Designing a minibinder against indolepyruvate oxidoreductase subunit beta

The target is indolepyruvate oxidoreductase subunit beta from Bacillota.

Target sequence: MFKDFIIAGVGGQGGLLATSVLARVFAKAGFDVKTSEVHGMAQRGGTVISYVRRGQKVYSPLVPSGEADVILGLEILEAYRQLPELKVGGLVLTSDERIKPVPVIMGQAQYPDIRPEWFLSRAGRVLVIPALNKAREAGNVRAANTVCLGALSRFLEIPADVWKETIAETVPPKAVDVNLKAFEIGRALAGTGS

Starting binder: MTERERERRELIENFRRFRDYLRANGGKLRNKDNPDRDKMDAELQALLDSLPDDDFDPDETVDRIVEIFRKYGYEKELIVVE

Folding the sequences together gives this model.
Amino acid sequence: MFKDFIIAGVGGQGGLLATSVLARVFAKAGFDVKTSEVHGMAQRGGTVISYVRRGQKVYSPLVPSGEADVILGLEILEAYRQLPELKVGGLVLTSDERIKPVPVIMGQAQYPDIRPEWFLSRAGRVLVIPALNKAREAGNVRAANTVCLGALSRFLEIPADVWKETIAETVPPKAVDVNLKAFEIGRALAGTGS
Amino acid sequence: MTERERERRELIENFRRFRDYLRANGGKLRNKDNPDRDKMDAELQALLDSLPDDDFDPDETVDRIVEIFRKYGYEKELIVVE
Repeated sequence: MFKDFIIAGVGGQGGLLATSVLARVFAKAGFDVKTSEVHGMAQRGGTVISYVRRGQKVYSPLVPSGEADVILGLEILEAYRQLPELKVGGLVLTSDERIKPVPVIMGQAQYPDIRPEWFLSRAGRVLVIPALNKAREAGNVRAANTVCLGALSRFLEIPADVWKETIAETVPPKAVDVNLKAFEIGRALAGTGS
Repeated sequence: MTERERERRELIENFRRFRDYLRANGGKLRNKDNPDRDKMDAELQALLDSLPDDDFDPDETVDRIVEIFRKYGYEKELIVVE
């Protein structure tokens, strides 16, 4: 069972909302849950990393280095940067979206040409999805985080109805329909129906 | 310089950064349930330590890492959805 999750992205991608949905899904399923978050100096456009831990009892919000079960990447470079935190053979599920972080924008670094194969140097399973394009198909590119959650839901034991109920309760009322559609598109990207 | 040569150079540079990060932060197994973890960790670390700073093939190196994982019973799967 996957217990320890890292959500890696850039400010403005809805990482906090995705973290909230995931944590509330686990709480509805009867798990103890703790979350935490780390930002760079500039939240907008900078690195945003969230942690979600679930279990029968969770004693600390901190995921031990190298023991995360899953990296959920909203942005592919940020997912790659977290790879050392993943347990050997863990799951990487990431959007293919590339957003220049603040150091790259400021000319202090270059955006590396990351190849998906490089995740296999530590991960056992890697799924890369076109979350931004699929969110556009759902009606709003801002639902790309929910496409990622839809794909993630196929790797977890929690029924889709619990996810859908949580999304409807968590997102703004006007965004419910587009996020439910994005969720279903994301579930379809991750494989066959169960 | 050709486009292919530029792509290769960028790939090597990016993988070098990843290798150096793993060396500094430990790329070792944390899974205590693997009875061969010490052997696997030693092979992975030896491979990473053997790579020159600027003259290795990243694709070949990833293939070798995957071979070590498969030798010790780890499956490797990559799916890129278009």

All structures and binding effects described here are computed predictions, and none has been checked by experiment.

Round 1 tries V66M in the binder's third helix, where valine grazes target L120. This is predicted to diminish binding sharply, so the starting sequence remains the working design. No reliable binding mode emerges, perhaps because methionine needs more room than the site offers.

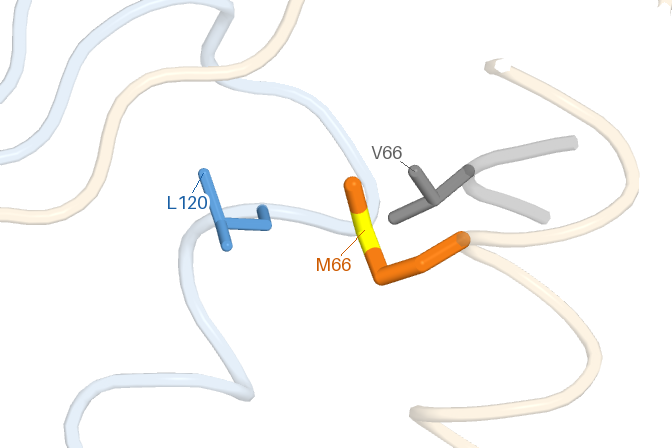
V66M beside target L120, with the old side chain gray, the new one orange and target residues blue. These views use one predicted model apiece and draw its polar contacts as dashes; the discussion ignores those that don't recur across predictions.

Round 2 makes R6Q in the first helix, replacing an arginine with no consistent target contact. It strongly outperforms the start in silico and becomes the working design. Glutamine rests against target Q110 and P112, while binder E7 gains contact with target P112 and a hydrogen bond to the D113 backbone. A shorter, neutral side chain may let the helix settle against this loop.

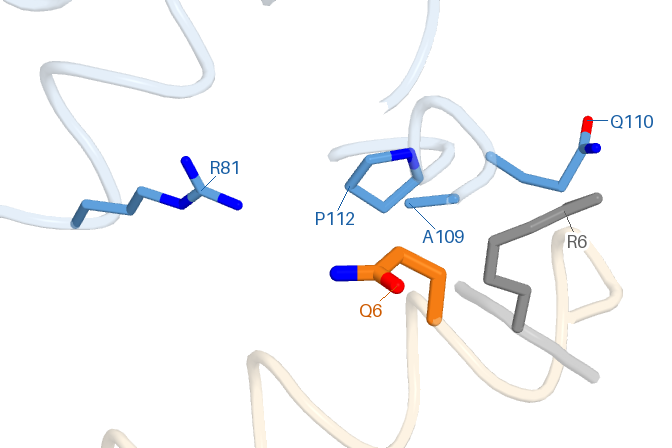
R6Q with target R81, A109, Q110 and P112.

Round 3 combines E7R/E10R/K76P. Binder E7 and E10 form salt bridges with target R115 and R81, respectively, and binder K76 hydrogen-bonds to the backbone of target L120 and A123. The set is predicted to be very harmful, leaving no credible complex. Repulsion from the target's arginines is plausible, though no single substitution can be blamed.

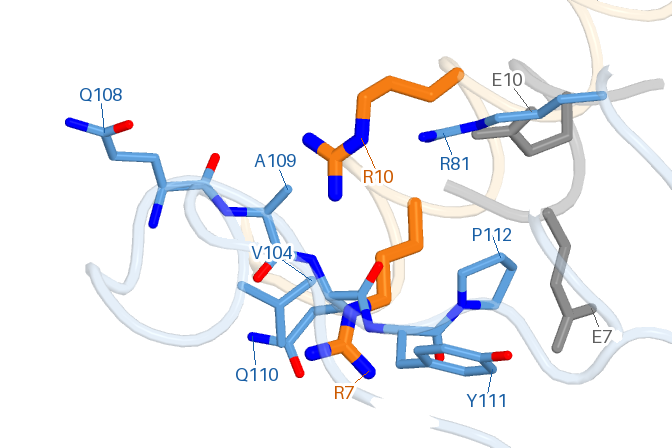
E7R and E10R with target R81, Q110, Y111 and P112.

Round 4 tests Q6M/E10D/F18L. Binder Q6 touches target Q110 and P112, binder E10 meets target L77, Y80, R81 and P112, and binder F18 skims target V88, S121 and R122. The variant badly underperforms in silico and cannot be placed with confidence. Changing three contact points on one helix may unseat it.

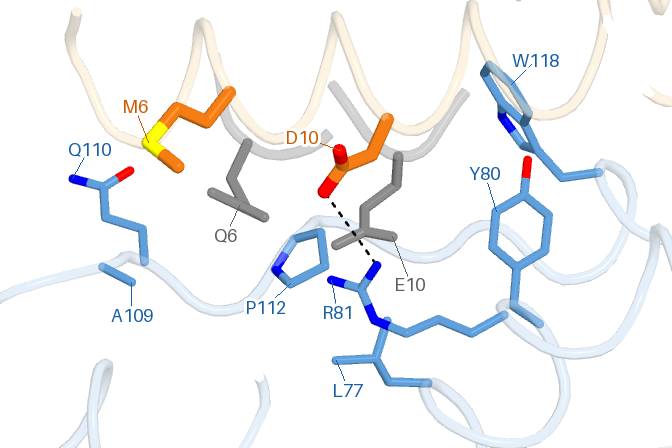
Q6M and E10D with target Y80, R81, Q110 and P112.

Round 5 pairs E7A/E67A. Besides its salt bridge, binder E7 contacts target P112, D113 and W118, whereas binder E67, in the third helix, has no regular target partner. The pair is predicted to diminish binding greatly. With no dependable complex to inspect, the cause stays open.

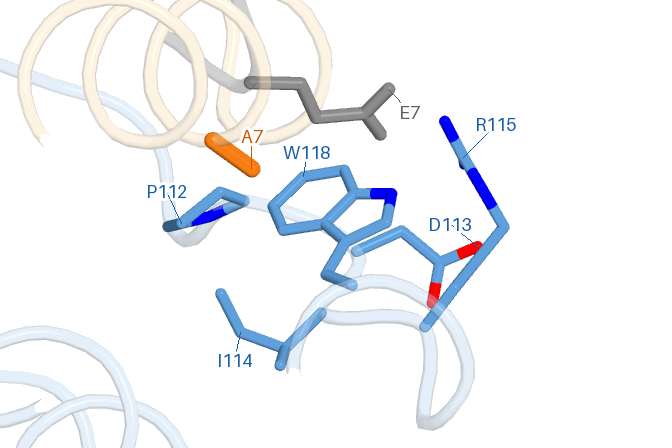
E7A with target P112, D113, R115 and W118.

Round 6 introduces N25K/I79D. Binder N25, in the first helix, makes no lasting target contact. I79, in the binder's strand, pairs its backbone with target V126 and V128 and leans on target L127. This combination is predicted to be very harmful, and the binder's placement becomes uncertain. Suspicion falls on the strand, since it touches the target.

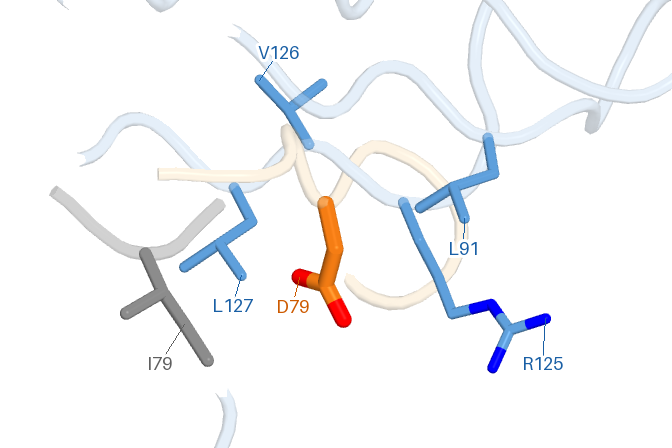
I79D with target L91, R125, V126 and L127.

Round 7 takes I79D alone, again replacing the isoleucine against target L127. It underperforms heavily in silico, with no convincing binding mode. Aspartate is therefore enough to do the damage in this background, possibly because it sacrifices hydrophobic contact and is poor at forming strands.

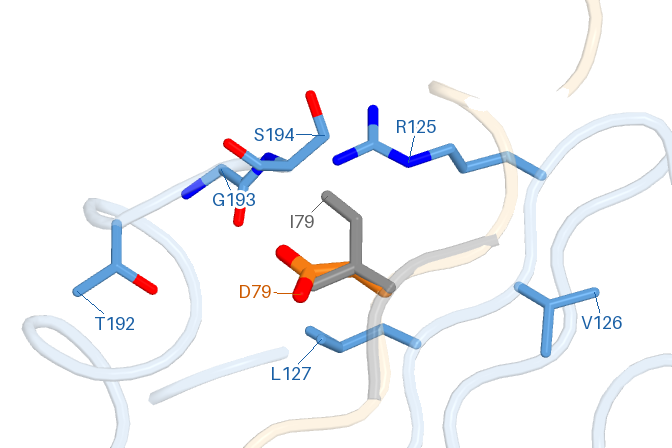
I79D with target R125, L127 and T192 to S194.

Round 8 tries N31F/I79D, coupling that strand substitution to one at a loop residue with no stable target contact. Together they are predicted to diminish binding severely. The complex remains unresolved, with no sign that phenylalanine compensates.

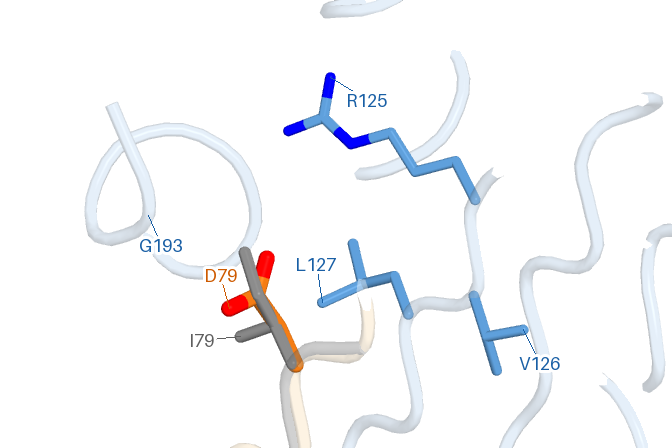
I79D with target R125, V126, L127 and G193.

Round 9 uses E7A/I79D, changing the binder's partners for target R115 and L127. In silico, it underperforms by a wide margin. The binder shifts, with A7 touching target P112 and W118 and making a backbone hydrogen bond to target Y80, while binder Q6 leaves target P112. Binder D79 keeps its strand pairing and its contact with target L127, so the displaced helix may contribute to the loss.

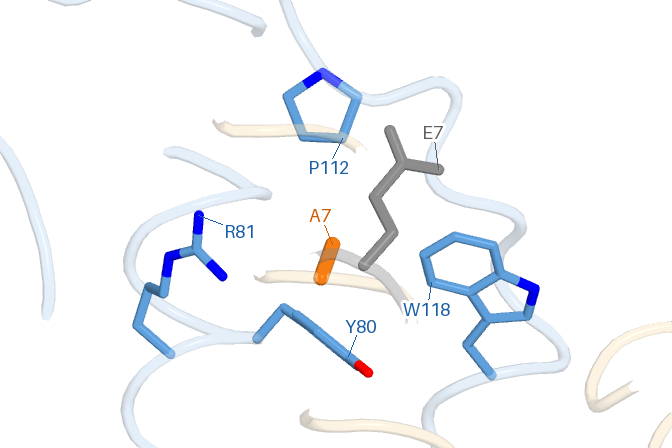
E7A with target Y80, R81, P112 and W118.

Round 10 makes E10L, replacing the glutamate that lies against target L77, Y80 and P112 and pairs with R81. The substitution is predicted to be harmful. Of those target partners, leucine keeps only Y80, to which binder N14 now hydrogen-bonds. That gain probably fails to repay the lost salt bridge and packing.

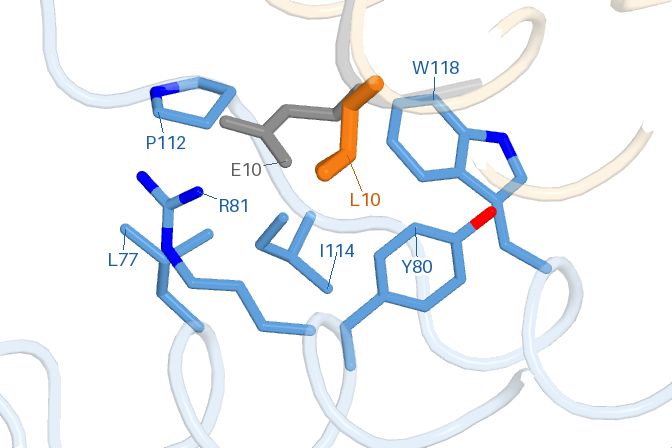
E10L with target L77, Y80, R81 and P112.

Round 11 tests L11A/I79D, where the old side chains rest on target W118 and L127, respectively. The pair is predicted to be highly harmful. Binder A11 only brushes target Y80, and binder E7 loses its bonds to target D113 and R115. Binder E77 and D79 gain salt bridges to target R125, apparently too little to offset the lost contacts.

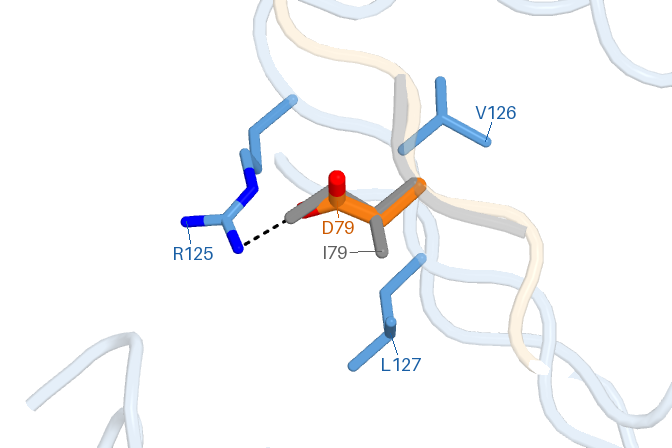
I79D with target R125, V126 and L127.

Round 12 tries F18T in the first helix, where the ring lightly contacts target V88, S121 and R122. It underperforms the working design in silico. Threonine hydrogen-bonds to target R122 and other hydrogen bonds appear along the helix, but binder E7 loses its salt bridge and binder E10 leaves target L77. The ring may seat the helix better than these polar contacts do.

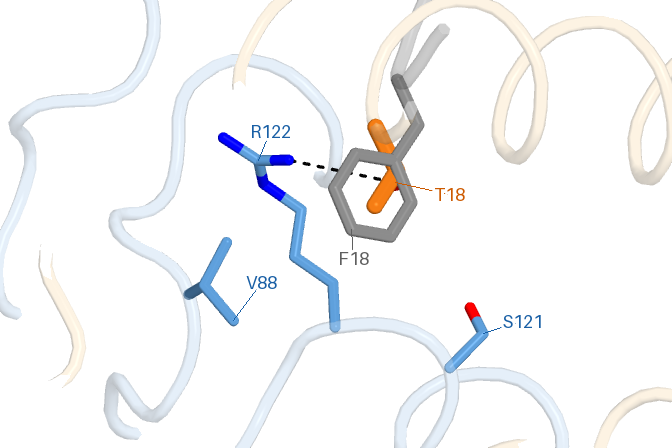
F18T with target V88, S121 and R122.

Round 13 makes E7Y, replacing the glutamate among target P112, D113, R115 and W118. Tyrosine is predicted to diminish binding drastically. No trustworthy arrangement results, suggesting that the ring is too bulky here.

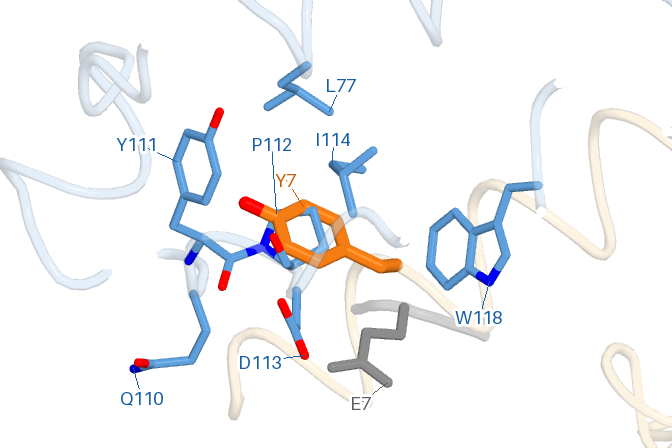
E7Y with target P112, D113, I114 and W118.

Round 14 tests V62I in the third helix, where valine sits against target W118. The substitution is predicted to be harmful. Isoleucine touches the same residue, so the contacts do not explain the difference.

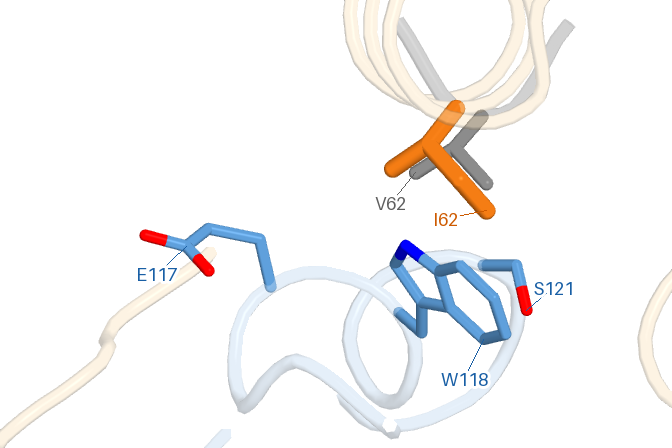
V62I with target E117, W118 and S121.

Round 15 combines E7A/E10L/K76P, replacing the glutamates paired with target R115 and R81 and the loop lysine bonded to the backbone of target L120 and A123. The trio is predicted to boost binding and becomes the working design. Binder A7 nestles against target P112, D113, I114 and W118, while binder L10 and P76 make only glancing contacts. Binder E3 now meets target Q110 and Y111 and forms a backbone hydrogen bond with D113. Alanine may let the helix approach this loop more closely, but each substitution has appeared in a losing variant, so the credit belongs to the combination.

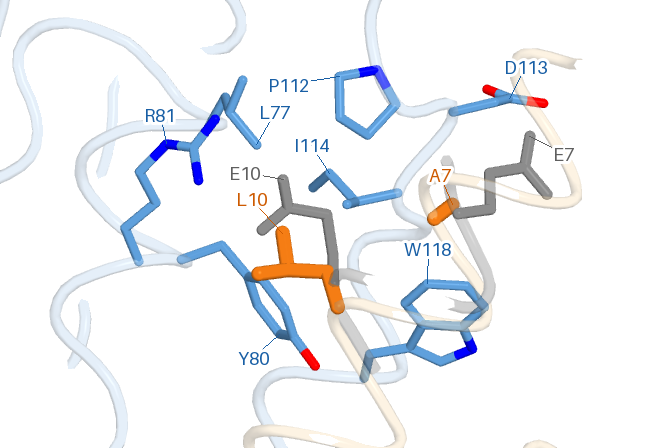
E7A and E10L with target Y80, R81, P112, I114 and W118.

Round 16 tries V80L in the strand, where valine contacts target V128. It is predicted to be harmless but no real gain, so valine stays. Leucine also reaches target P116, and binder Y21 hydrogen-bonds to target E67, while binder L29 loses target V88. These changes may cancel out.

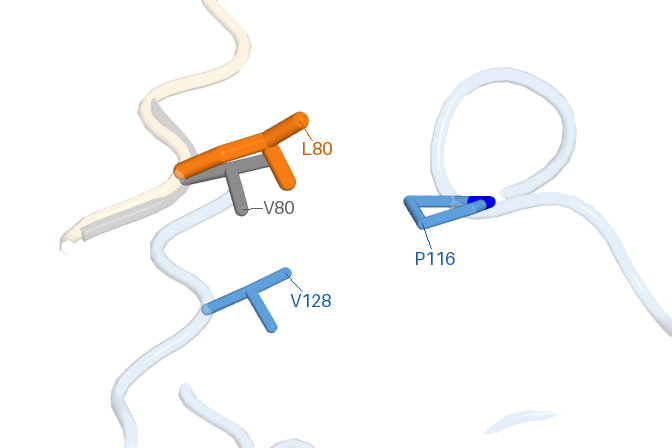
V80L with target P116 and V128.

Round 17 pairs R37G/I79D. Binder R37, in the second helix, has no persistent target contact, and binder I79 still lies on target L127. The variant outperforms the working design in silico and replaces it. Binder G37 makes no regular contact either, while D79 keeps the backbone pairing and forms a salt bridge with target R125. Binder E77 and V80 regain contact with target R125 and P116, respectively. The same salt bridge appears in round 11, so it seems insufficient by itself. The gain may depend on R37G, the round 15 substitutions, or both.

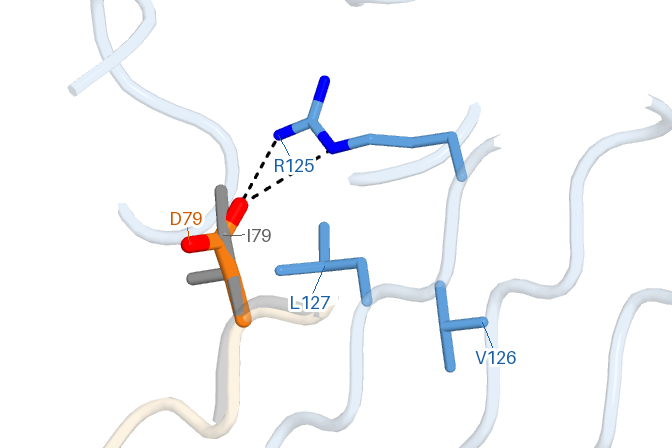
I79D beside target R125, V126 and L127.

The best design overall comes from round 17 and carries R6Q/E7A/E10L/R37G/K76P/I79D. It far outperforms the start in silico, with a confidently modeled interface.

Final binder: MTEREQARRLLIENFRRFRDYLRANGGKLRNKDNPDGDKMDAELQALLDSLPDDDFDPDETVDRIVEIFRKYGYEPELDVVE

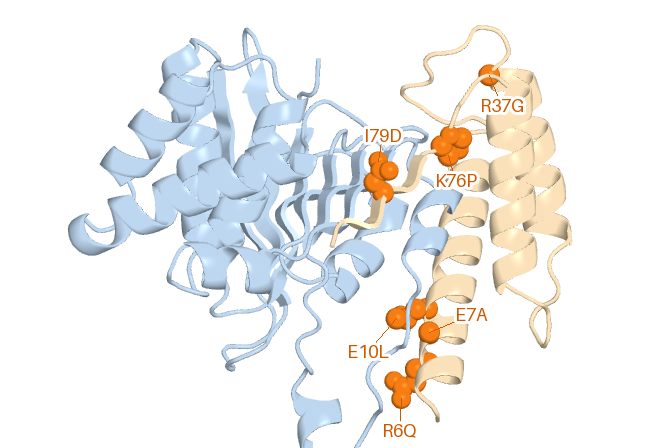
The whole final complex, with the target pale blue, the binder pale orange and side chains that differ from the start as orange spheres.

The predictions favor a binder whose strand, residues 77 to 81, pairs with the backbone of target G124, V126 and V128, supported by hydrophobic side chains at binder L78, V80 and V81. Binder L11 and V62 cover target W118, binder F18 and F69 lie against target V88 and R122, and binder R17, R30 and D59 complement the charges of target E85, E67 and R115. Near target P112, the preference is for neutral glutamine at binder position 6, and for small alanine at 7 when accompanied by L10 and P76.

The predictions disfavor tyrosine at binder position 7, threonine at 18, and enlarging the valines at 62 and 66. Leucine at 10 and aspartate at 79 depend on context: each is predicted to be harmful alone, yet both belong to the best design, so they are best introduced with their accompanying substitutions.